Minibinder edits against L-demethylnoviosyl transferase

The target was L-demethylnoviosyl transferase from Actinomycetes.

Target sequence: MQDQAWQRPATRLPLRPEAFRVPGRPAAAAGRGTRPKVLVSFGTVFANPAVLGPILRELSTMDVDIVATADPDGYEVERVAFVGFTPMSELLDGVDVVITHGGAGTTFGTLSRGIPLVVVPQGADNFIQAERVAASGAGVALPPDAAPRAVAKAAGTVLGDIRIREAAAAVGKEIDSMPTPGEVAATLAAAVG

Starting binder sequence: QYLSKARFELIKEPMRRDDDDPDRYRLEVRNADNPGKSVTLEVSWLEYLVVKLAIRSFARRSQ

Modelled complex:
Amino acid sequence: MQDQAWQRPATRLPLRPEAFRVPGRPAAAAGRGTRPKVLVSFGTVFANPAVLGPILRELSTMDVDIVATADPDGYEVERVAFVGFTPMSELLDGVDVVITHGGAGTTFGTLSRGIPLVVVPQGADNFIQAERVAASGAGVALPPDAAPRAVAKAAGTVLGDIRIREAAAAVGKEIDSMPTPGEVAATLAAAVG
Amino acid sequence: QYLSKARFELIKEPMRRDDDDPDRYRLEVRNADNPGKSVTLEVSWLEYLVVKLAIRSFARRSQ
């Protein structure tokens, strides 16, 4: 059966309900606070304290603001803002790097905003996202069992390397020229409906 | 366009078509309610992501 996410609002991911909020986002808008902002998002399947807790703890030793999409129960960490279900456009506001397992929605949404990634693939097609993010230069890919310190170090590398941020911006611009998921859905319906 | 009532599925994982073109994938999209109707697509990675998001959006509505 389909992903249980169908119970969410009727509007699927506001990829571009406000149209082109993300591609071409000024670099100056990112990192406007005194500290860079790191979003940790491993989706619902892979977001568990055994995987995320150590990563969040390592990030807490860095001079960054941390947001995590996970149920706070079971985490023993400080300086992490846990959030529940939040529209991707709101979640990514002001984010400088996303650490993720490489889910298609998170990867696409992040890149459409020109935001770089650290990808720690956990299964399914996450490994494709990891490979392609690294190949595009828009982020860093790590093994599924990467040490938490290596994950935090990769986030620091991404934050400190303007070339990675520029590559992510370029991918965002490329996405801006593509048909939307709604337009593609219409094409598919015509082809196989 | 009558997209909200159709169910589509991706019946194969994306696969690289050519080792010399690592950003090219082949995938098949099938109408779950009429399995004889399918299309094979050659897509870039970003196009693959868009197709996947388009298909999941319909799956959510078709409950």

All structures and outcomes here came from computed predictions, not from measurements.

The first candidate made the edits L46I+Y48F in the starting binder. L46 lay against target V171, E174, I175 and M178, and Y48 hydrogen-bonded to target D125. The prediction was that the pair reduced binding. I46 reached only target I175 and M178, and F48 still touched D125 but had no hydroxyl to bond with it. Either loss could have been responsible, and the start remained the running best.

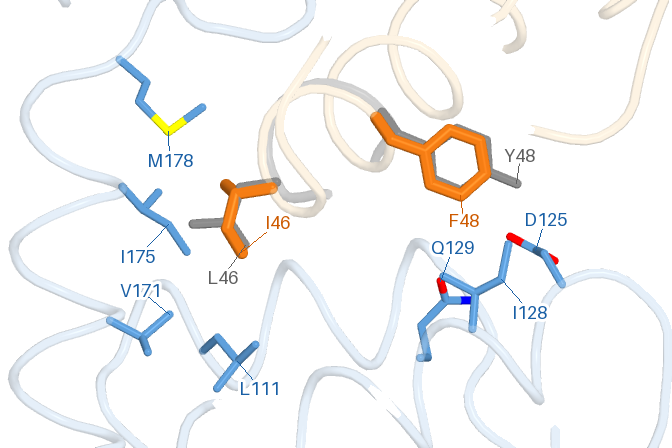
L46I+Y48F beside target D125, V171, I175 and M178, with old side chains gray, new ones orange and target residues blue. Each close-up shows one of several predicted models, with close polar atoms joined by dashes; the description keeps to bonds found in a majority of the models.

In D23A+Y25F+Y48V+R60K, D23 had formed a salt bridge with target R132, Y25 had touched target I128 and R132, Y48 had bonded to target D125, and R60 had lacked a regular partner. In the model, this set seemed to hurt binding. The salt bridge, the ring's contact with R132 and the D125 bond disappeared, and binder W45 lost target T107 and Q129. Removing polar groups probably loosened this charged edge of the site.

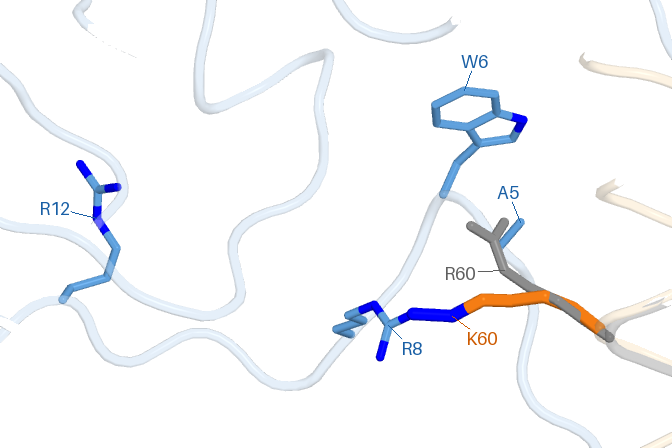
R60K near target A5, W6, R8 and R12.

K37Y+L53Y+A59F+R60H changed K37, which touched target V192, L53, which touched target F108 and P181, and two residues without steady contacts. Predicted binding strength was about level with the running best, and the edits were not kept. Y53 retained the leucine's partners and F59 reached target A185 and A189, but Y37 only grazed V192 and binder N31 lost its bond to that residue's backbone. Gains and losses may have cancelled.

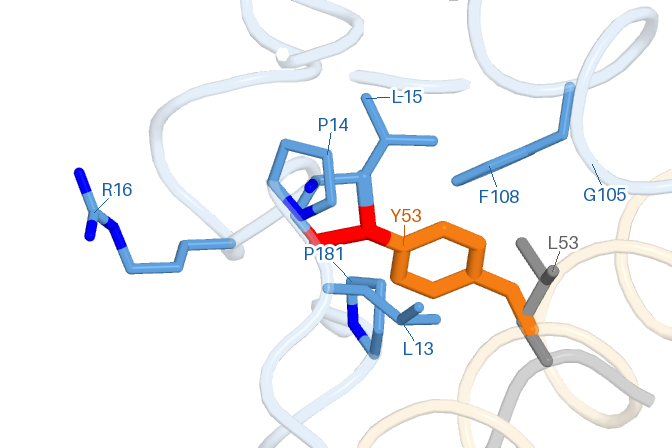
L53Y near target G105, F108 and P181.

L3W+L49W+A54W+A59R replaced L3 (on target A185, A186 and A189), L49 (on target A104, F108 and Q129), A54 (on target P181, V184 and A185) and the unengaged A59. Placed in the running best, these edits were predicted to be highly unfavorable to binding. The binder could not be placed reliably, so no new contacts could be read. Tryptophan may have been too bulky for the helix face at 49 or 54.

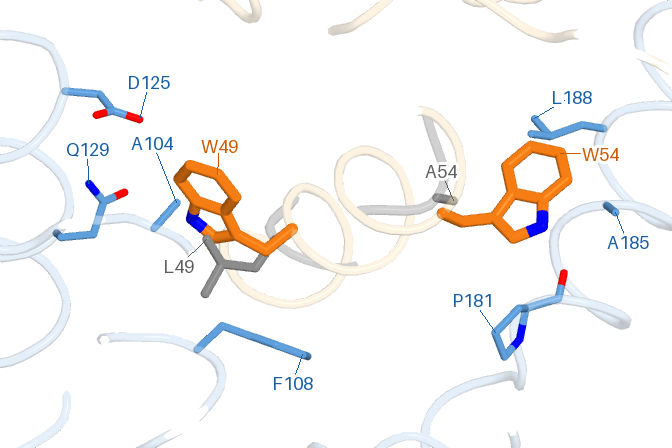
A54W+L49W with target A104, F108, Q129, P181 and A185.

In F8W+Y48K+A59I+Q63F, F8 had rested on target A189 and V192 and Y48 had bonded to target D125, while the others had no steady partners. The variant was expected to bind less strongly. W8 added target L188, and K48 formed a salt bridge with D125 and touched target I128, but binder W45 lost its hydrogen bond and packing with target Q129. That loss may have outweighed the new charge pair.

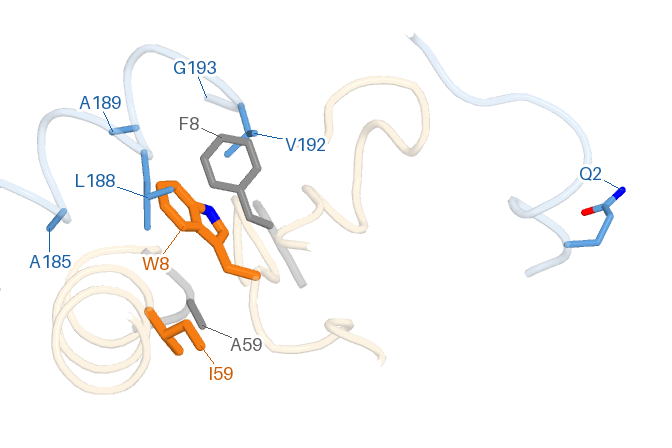
F8W+A59I near target L188, A189 and V192.

Y25Q+K37T+S38L+L49V altered Y25 on target I128 and R132, K37 and the more marginal S38 at target V192, and L49 on target A104, F108 and Q129. It left a much weaker binder by prediction. No dependable pose emerged, so contacts could not explain the result, though valine, shorter and less suited to helices than leucine, may have filled position 49 poorly.

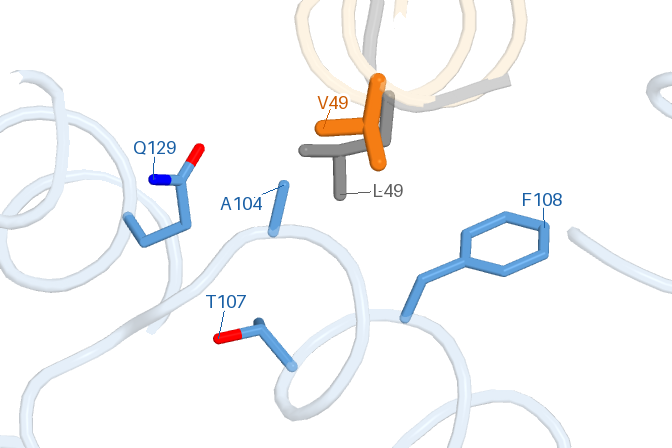
L49V with target A104, T107, F108 and Q129.

S57V+F58M changed neighbors on the binder's helix: S57 had no lasting contact, and F58 touched only target A185. The pair was predicted to enhance binding and became the running best. V57 met A185, and M58 stretched along target A185, L188 and A189, although binder F8 gave up A189. A nonpolar valine and a flexible methionine probably covered this hydrophobic target helix better, but neither was tried alone.

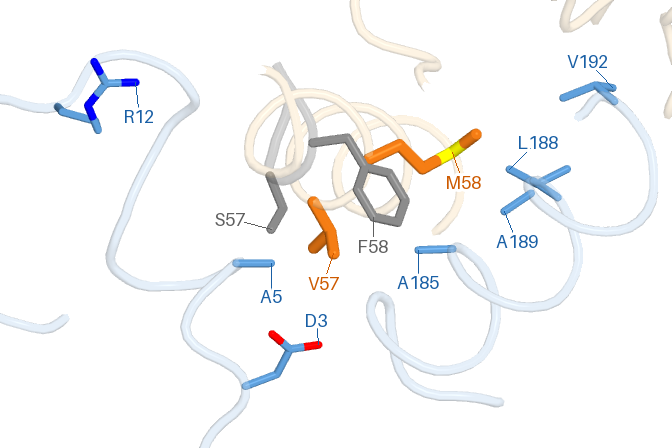
S57V+F58M beside target A185, L188 and A189.

In L3R+E13L+D23N+L53M, L3 had touched target A189, E13 had no steady partner, D23 had paired with target R132, and L53 had lain on target F108 and P181. The set seemed to help modelled binding greatly, and all four edits joined the running best. M53 kept the leucine's partners and added target A104 and G105, while binder R61 gained a hydrogen bond to the backbone of target G182. R3 and L13 made no steady contact, and N23 lost the salt bridge. Methionine's longer reach was a plausible cause, though no candidate isolated it.

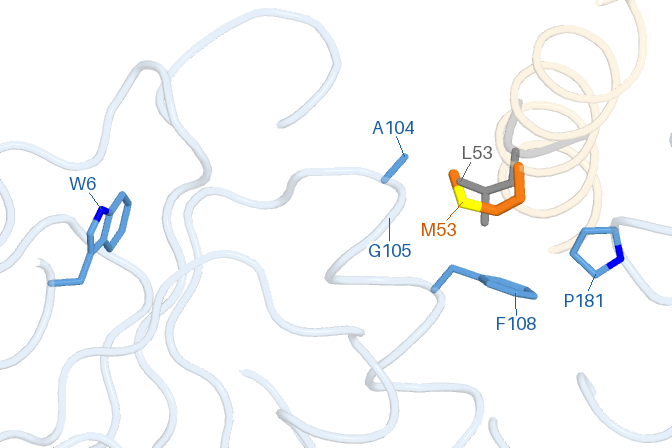
L53M beside target A104, G105, F108 and P181.

E47Q+V50G replaced E47, on target M178, and V50, on target F108, M178, P181 and V184. Computed binding strength seemed roughly level with the running best, which stayed in place. Q47 only brushed M178, and G50 only brushed F108 and P181. The contacts did not explain why losing this packing cost so little.

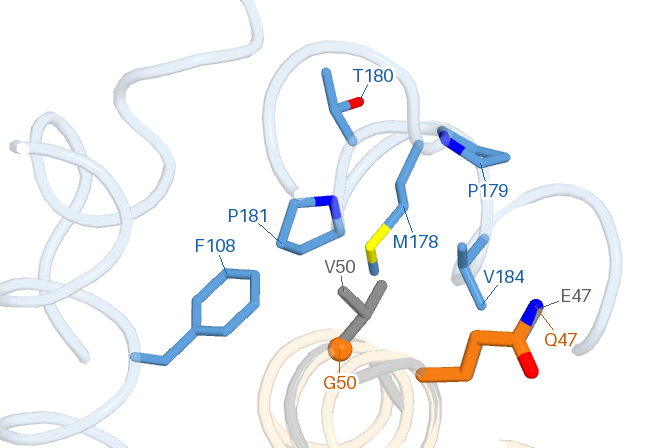
E47Q+V50G near target F108, M178, P181 and V184.

Y25A+Y48A+L49F+M53I changed Y25 on target I128, Y48 bonded to target D125, and L49 and M53, which shared target A104 and F108. In the running best, the combination was computed to be unfavorable to binding. Neither alanine held a contact, I53 fell short of target A104 and G105, and F49 picked up target T107 while binder W45 lost both T107 and its bond to target Q129. The shorter side chains probably left too much surface uncovered.

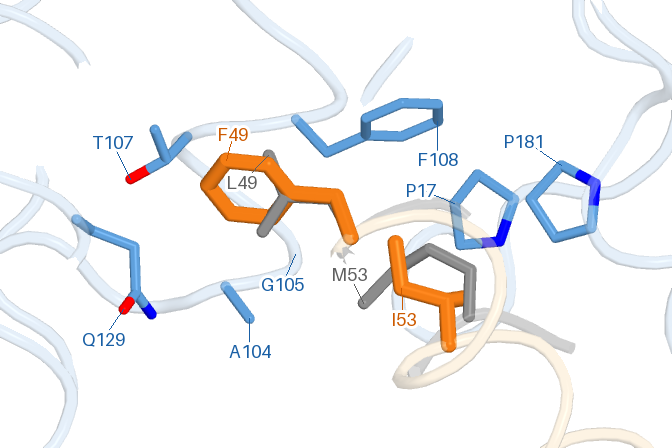
L49F+M53I beside target A104, G105, T107, F108 and P181.

F8L+V50A altered F8, on target V192, and V50, on target F108, M178, P181 and V184. The model suggested that this variant bound less strongly. L8 moved to target L188, A50 kept only F108, and binder V29 lost L188 amid other small rearrangements. Since glycine at 50 had been tolerated alongside E47Q, lost bulk there was an incomplete explanation, and the leucine at 8 may have contributed.

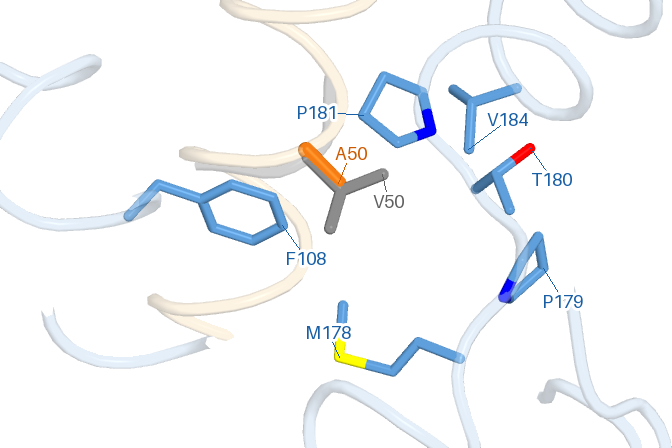
V50A near target F108, M178, P181 and V184.

Y48R+M58N replaced the tyrosine bonded to target D125 and the methionine along target A185, L188 and A189. It left a weaker predicted binder. R48 made a salt bridge with D125 and a hydrogen bond to target Q129, while binder W45 lost its own Q129 bond, and N58 scarcely reached A185. Arginine may have competed with the tryptophan, and short, polar asparagine probably suited the hydrophobic patch poorly.

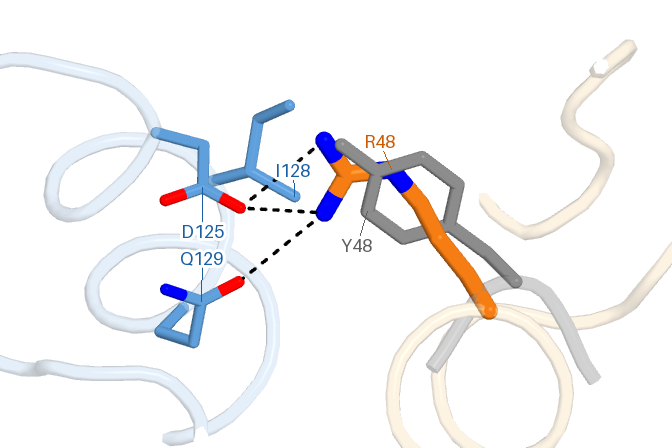
Y48R beside target D125, I128 and Q129.

In S38L+M53P, S38 had grazed target V192 and M53 had spanned target A104, G105, F108 and P181. The prediction was a large reduction in binding. Neither new residue held a contact, the pose shifted, and binder N31 lost its bond to the V192 backbone. Proline lacks the amide hydrogen that a helix needs, so it probably distorted the binder's helix as well as removing the methionine's packing.

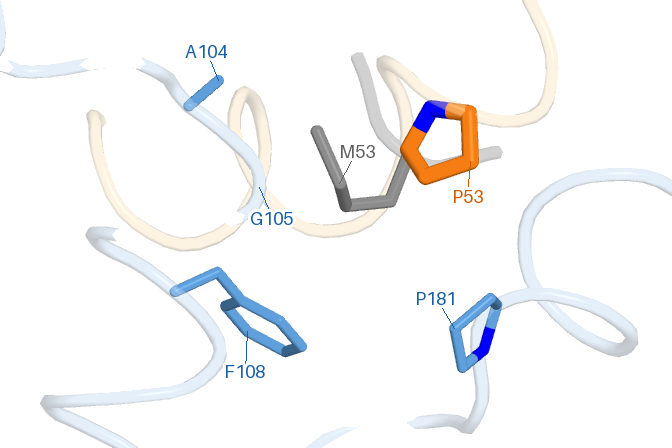
M53P with target A104, G105, F108 and P181.

F8V+S38W+V39F+L49M changed three residues around target V192, plus L49 on target A104, F108 and Q129. Together they seemed to hurt computed binding. F39 added target L188 and A191 and M49 added target T107, while V8 and W38 made little or no contact. Hydrogen bonds from binder W45, Y48 and R61 to target Q129, D125 and G182, respectively, were lost, and the added packing apparently did not compensate.

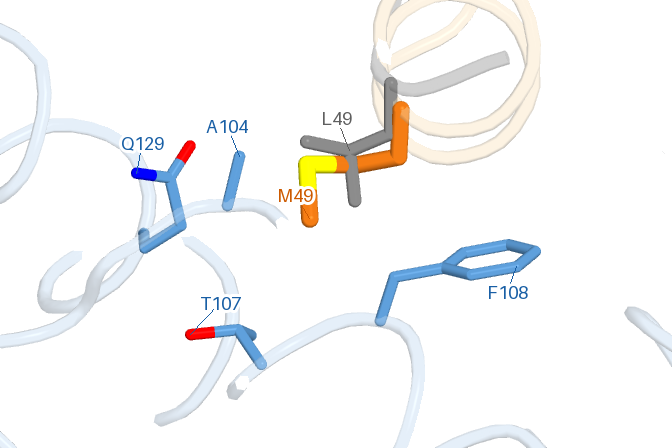
L49M beside target A104, T107, F108 and Q129.

A6I+F8A edited A6, a loop residue with no regular partner, and F8, on target V192. Modelled binding strength was about that of the running best, and the pair was not kept. I6 reached target A189, A8 lost contact, and binder R61 lost its bond to target G182. The ring at 8 appeared dispensable, unless the isoleucine had made up for it.

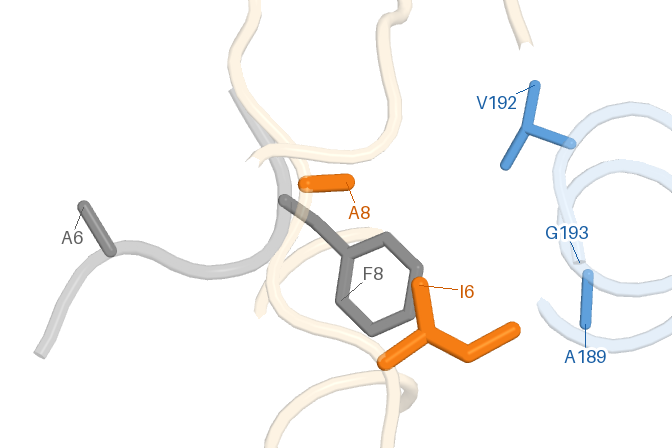
A6I+F8A near target A189, V192 and G193, with the old binder overlaid on the new pose.

K37R+L49F+K52V+M53R replaced K37, on target V192, and three helix residues around target A104, of which L49 and M53 also covered target F108 and K52 formed a salt bridge with target D125. Added to the running best, the set was predicted to be unfavorable to binding. R37 stayed on V192, but F49 lost target Q129, V52 had no lasting partner, and R53 kept only target P181. The missing salt bridge and a charge placed on a nonpolar patch were both plausible causes.

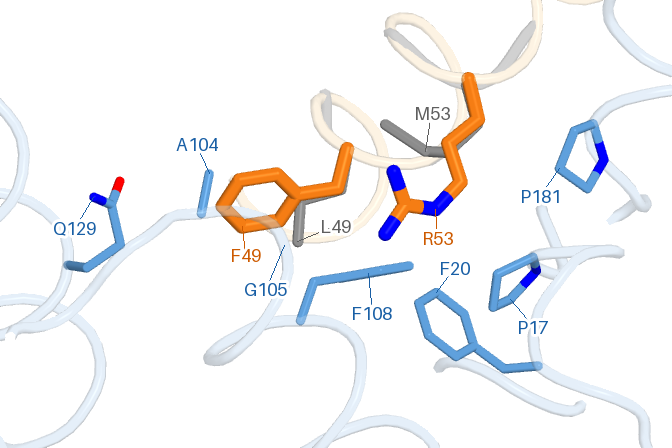
L49F+M53R near target A104, G105, F108, Q129 and P181, with the old binder overlaid on the new pose.

F8A+S44T changed F8, whose ring lay on target V192, and the loop residue S44, which had no steady contact. The variant was expected to bind about as strongly, and the running best stood. Neither new residue engaged the target, while binder K37 gained a hydrogen bond to the backbone of target G193. With no isoleucine at 6, this strengthened the inference that F8 contributed little.

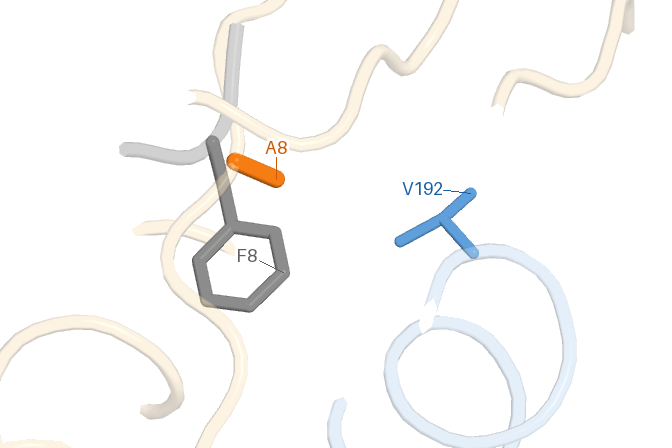
F8A near target V192.

In F8L+Y25H+S38G+V57T, F8 had touched target V192 and S38 had grazed it, Y25 had rested on target I128, and V57 had lain on target P181 and A185. By prediction, the set left a weaker binder. L8 moved to target L188, and H25 and G38 kept the old partners, but T57 held no regular contact. Binder V50, M58 and R61 also lost target M178, L188 and G182, respectively. Threonine's hydroxyl may have suited the nonpolar patch poorly, or L8 may have crowded M58 away from L188.

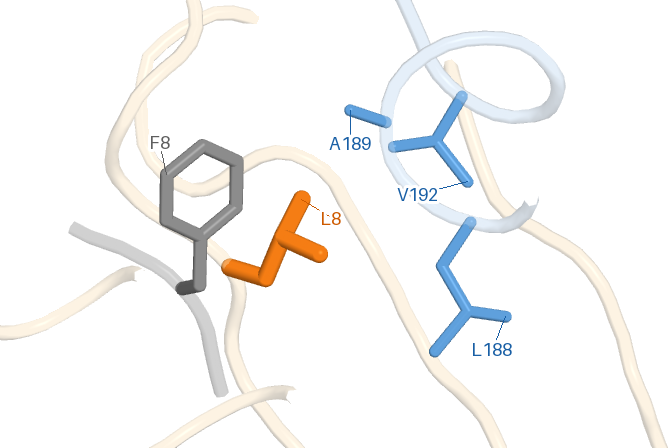
F8L near target L188, A189 and V192.

The best design overall carried L3R+E13L+D23N+L53M+S57V+F58M. It was predicted to bind far better than the start, and its interface was modelled with confidence.

Final binder sequence: QYRSKARFELIKLPMRRDDDDPNRYRLEVRNADNPGKSVTLEVSWLEYLVVKMAIRVMARRSQ

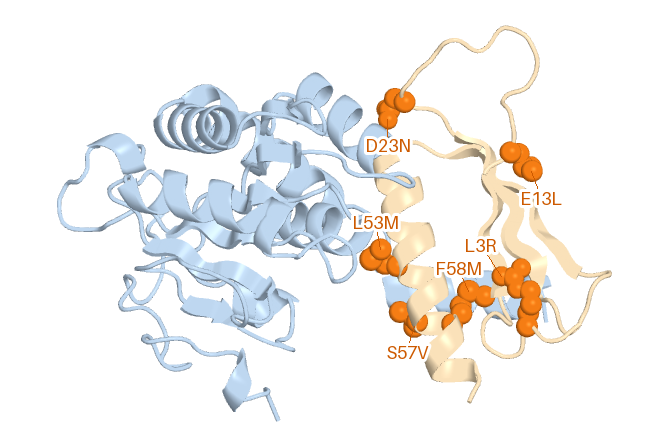
The whole final complex, with the target pale blue, the binder pale orange and the side chains that differ from the start as orange spheres.

The predictions favored a binder helix with a largely nonpolar face, made of W45, L46, L49, V50, M53, A54, V57 and M58, laid across target F108, P181 and their neighbors. Flexible methionines at 53 and 58 and a small hydrophobic residue at 57 came with the improvements, though edits always arrived in groups and none could be credited alone. Around this face, the favored design held hydrogen bonds from binder W45 to target Q129 and from binder Y48 to target D125, which also paired with binder K52. Binder N31 and R61 bonded to the target's backbone.

The predictions also favored keeping leucine at 49 and tyrosine at 25 and 48, since every candidate that changed one of them fared worse, often with the loss of the W45 hydrogen bond. Other things to avoid were proline, isoleucine or arginine at 53, short polar residues at 57 and 58, and possibly a bulky ring at 54. There was more freedom at binder position 8, which tolerated alanine, and at 23, whose salt bridge with target R132 was absent from the best design.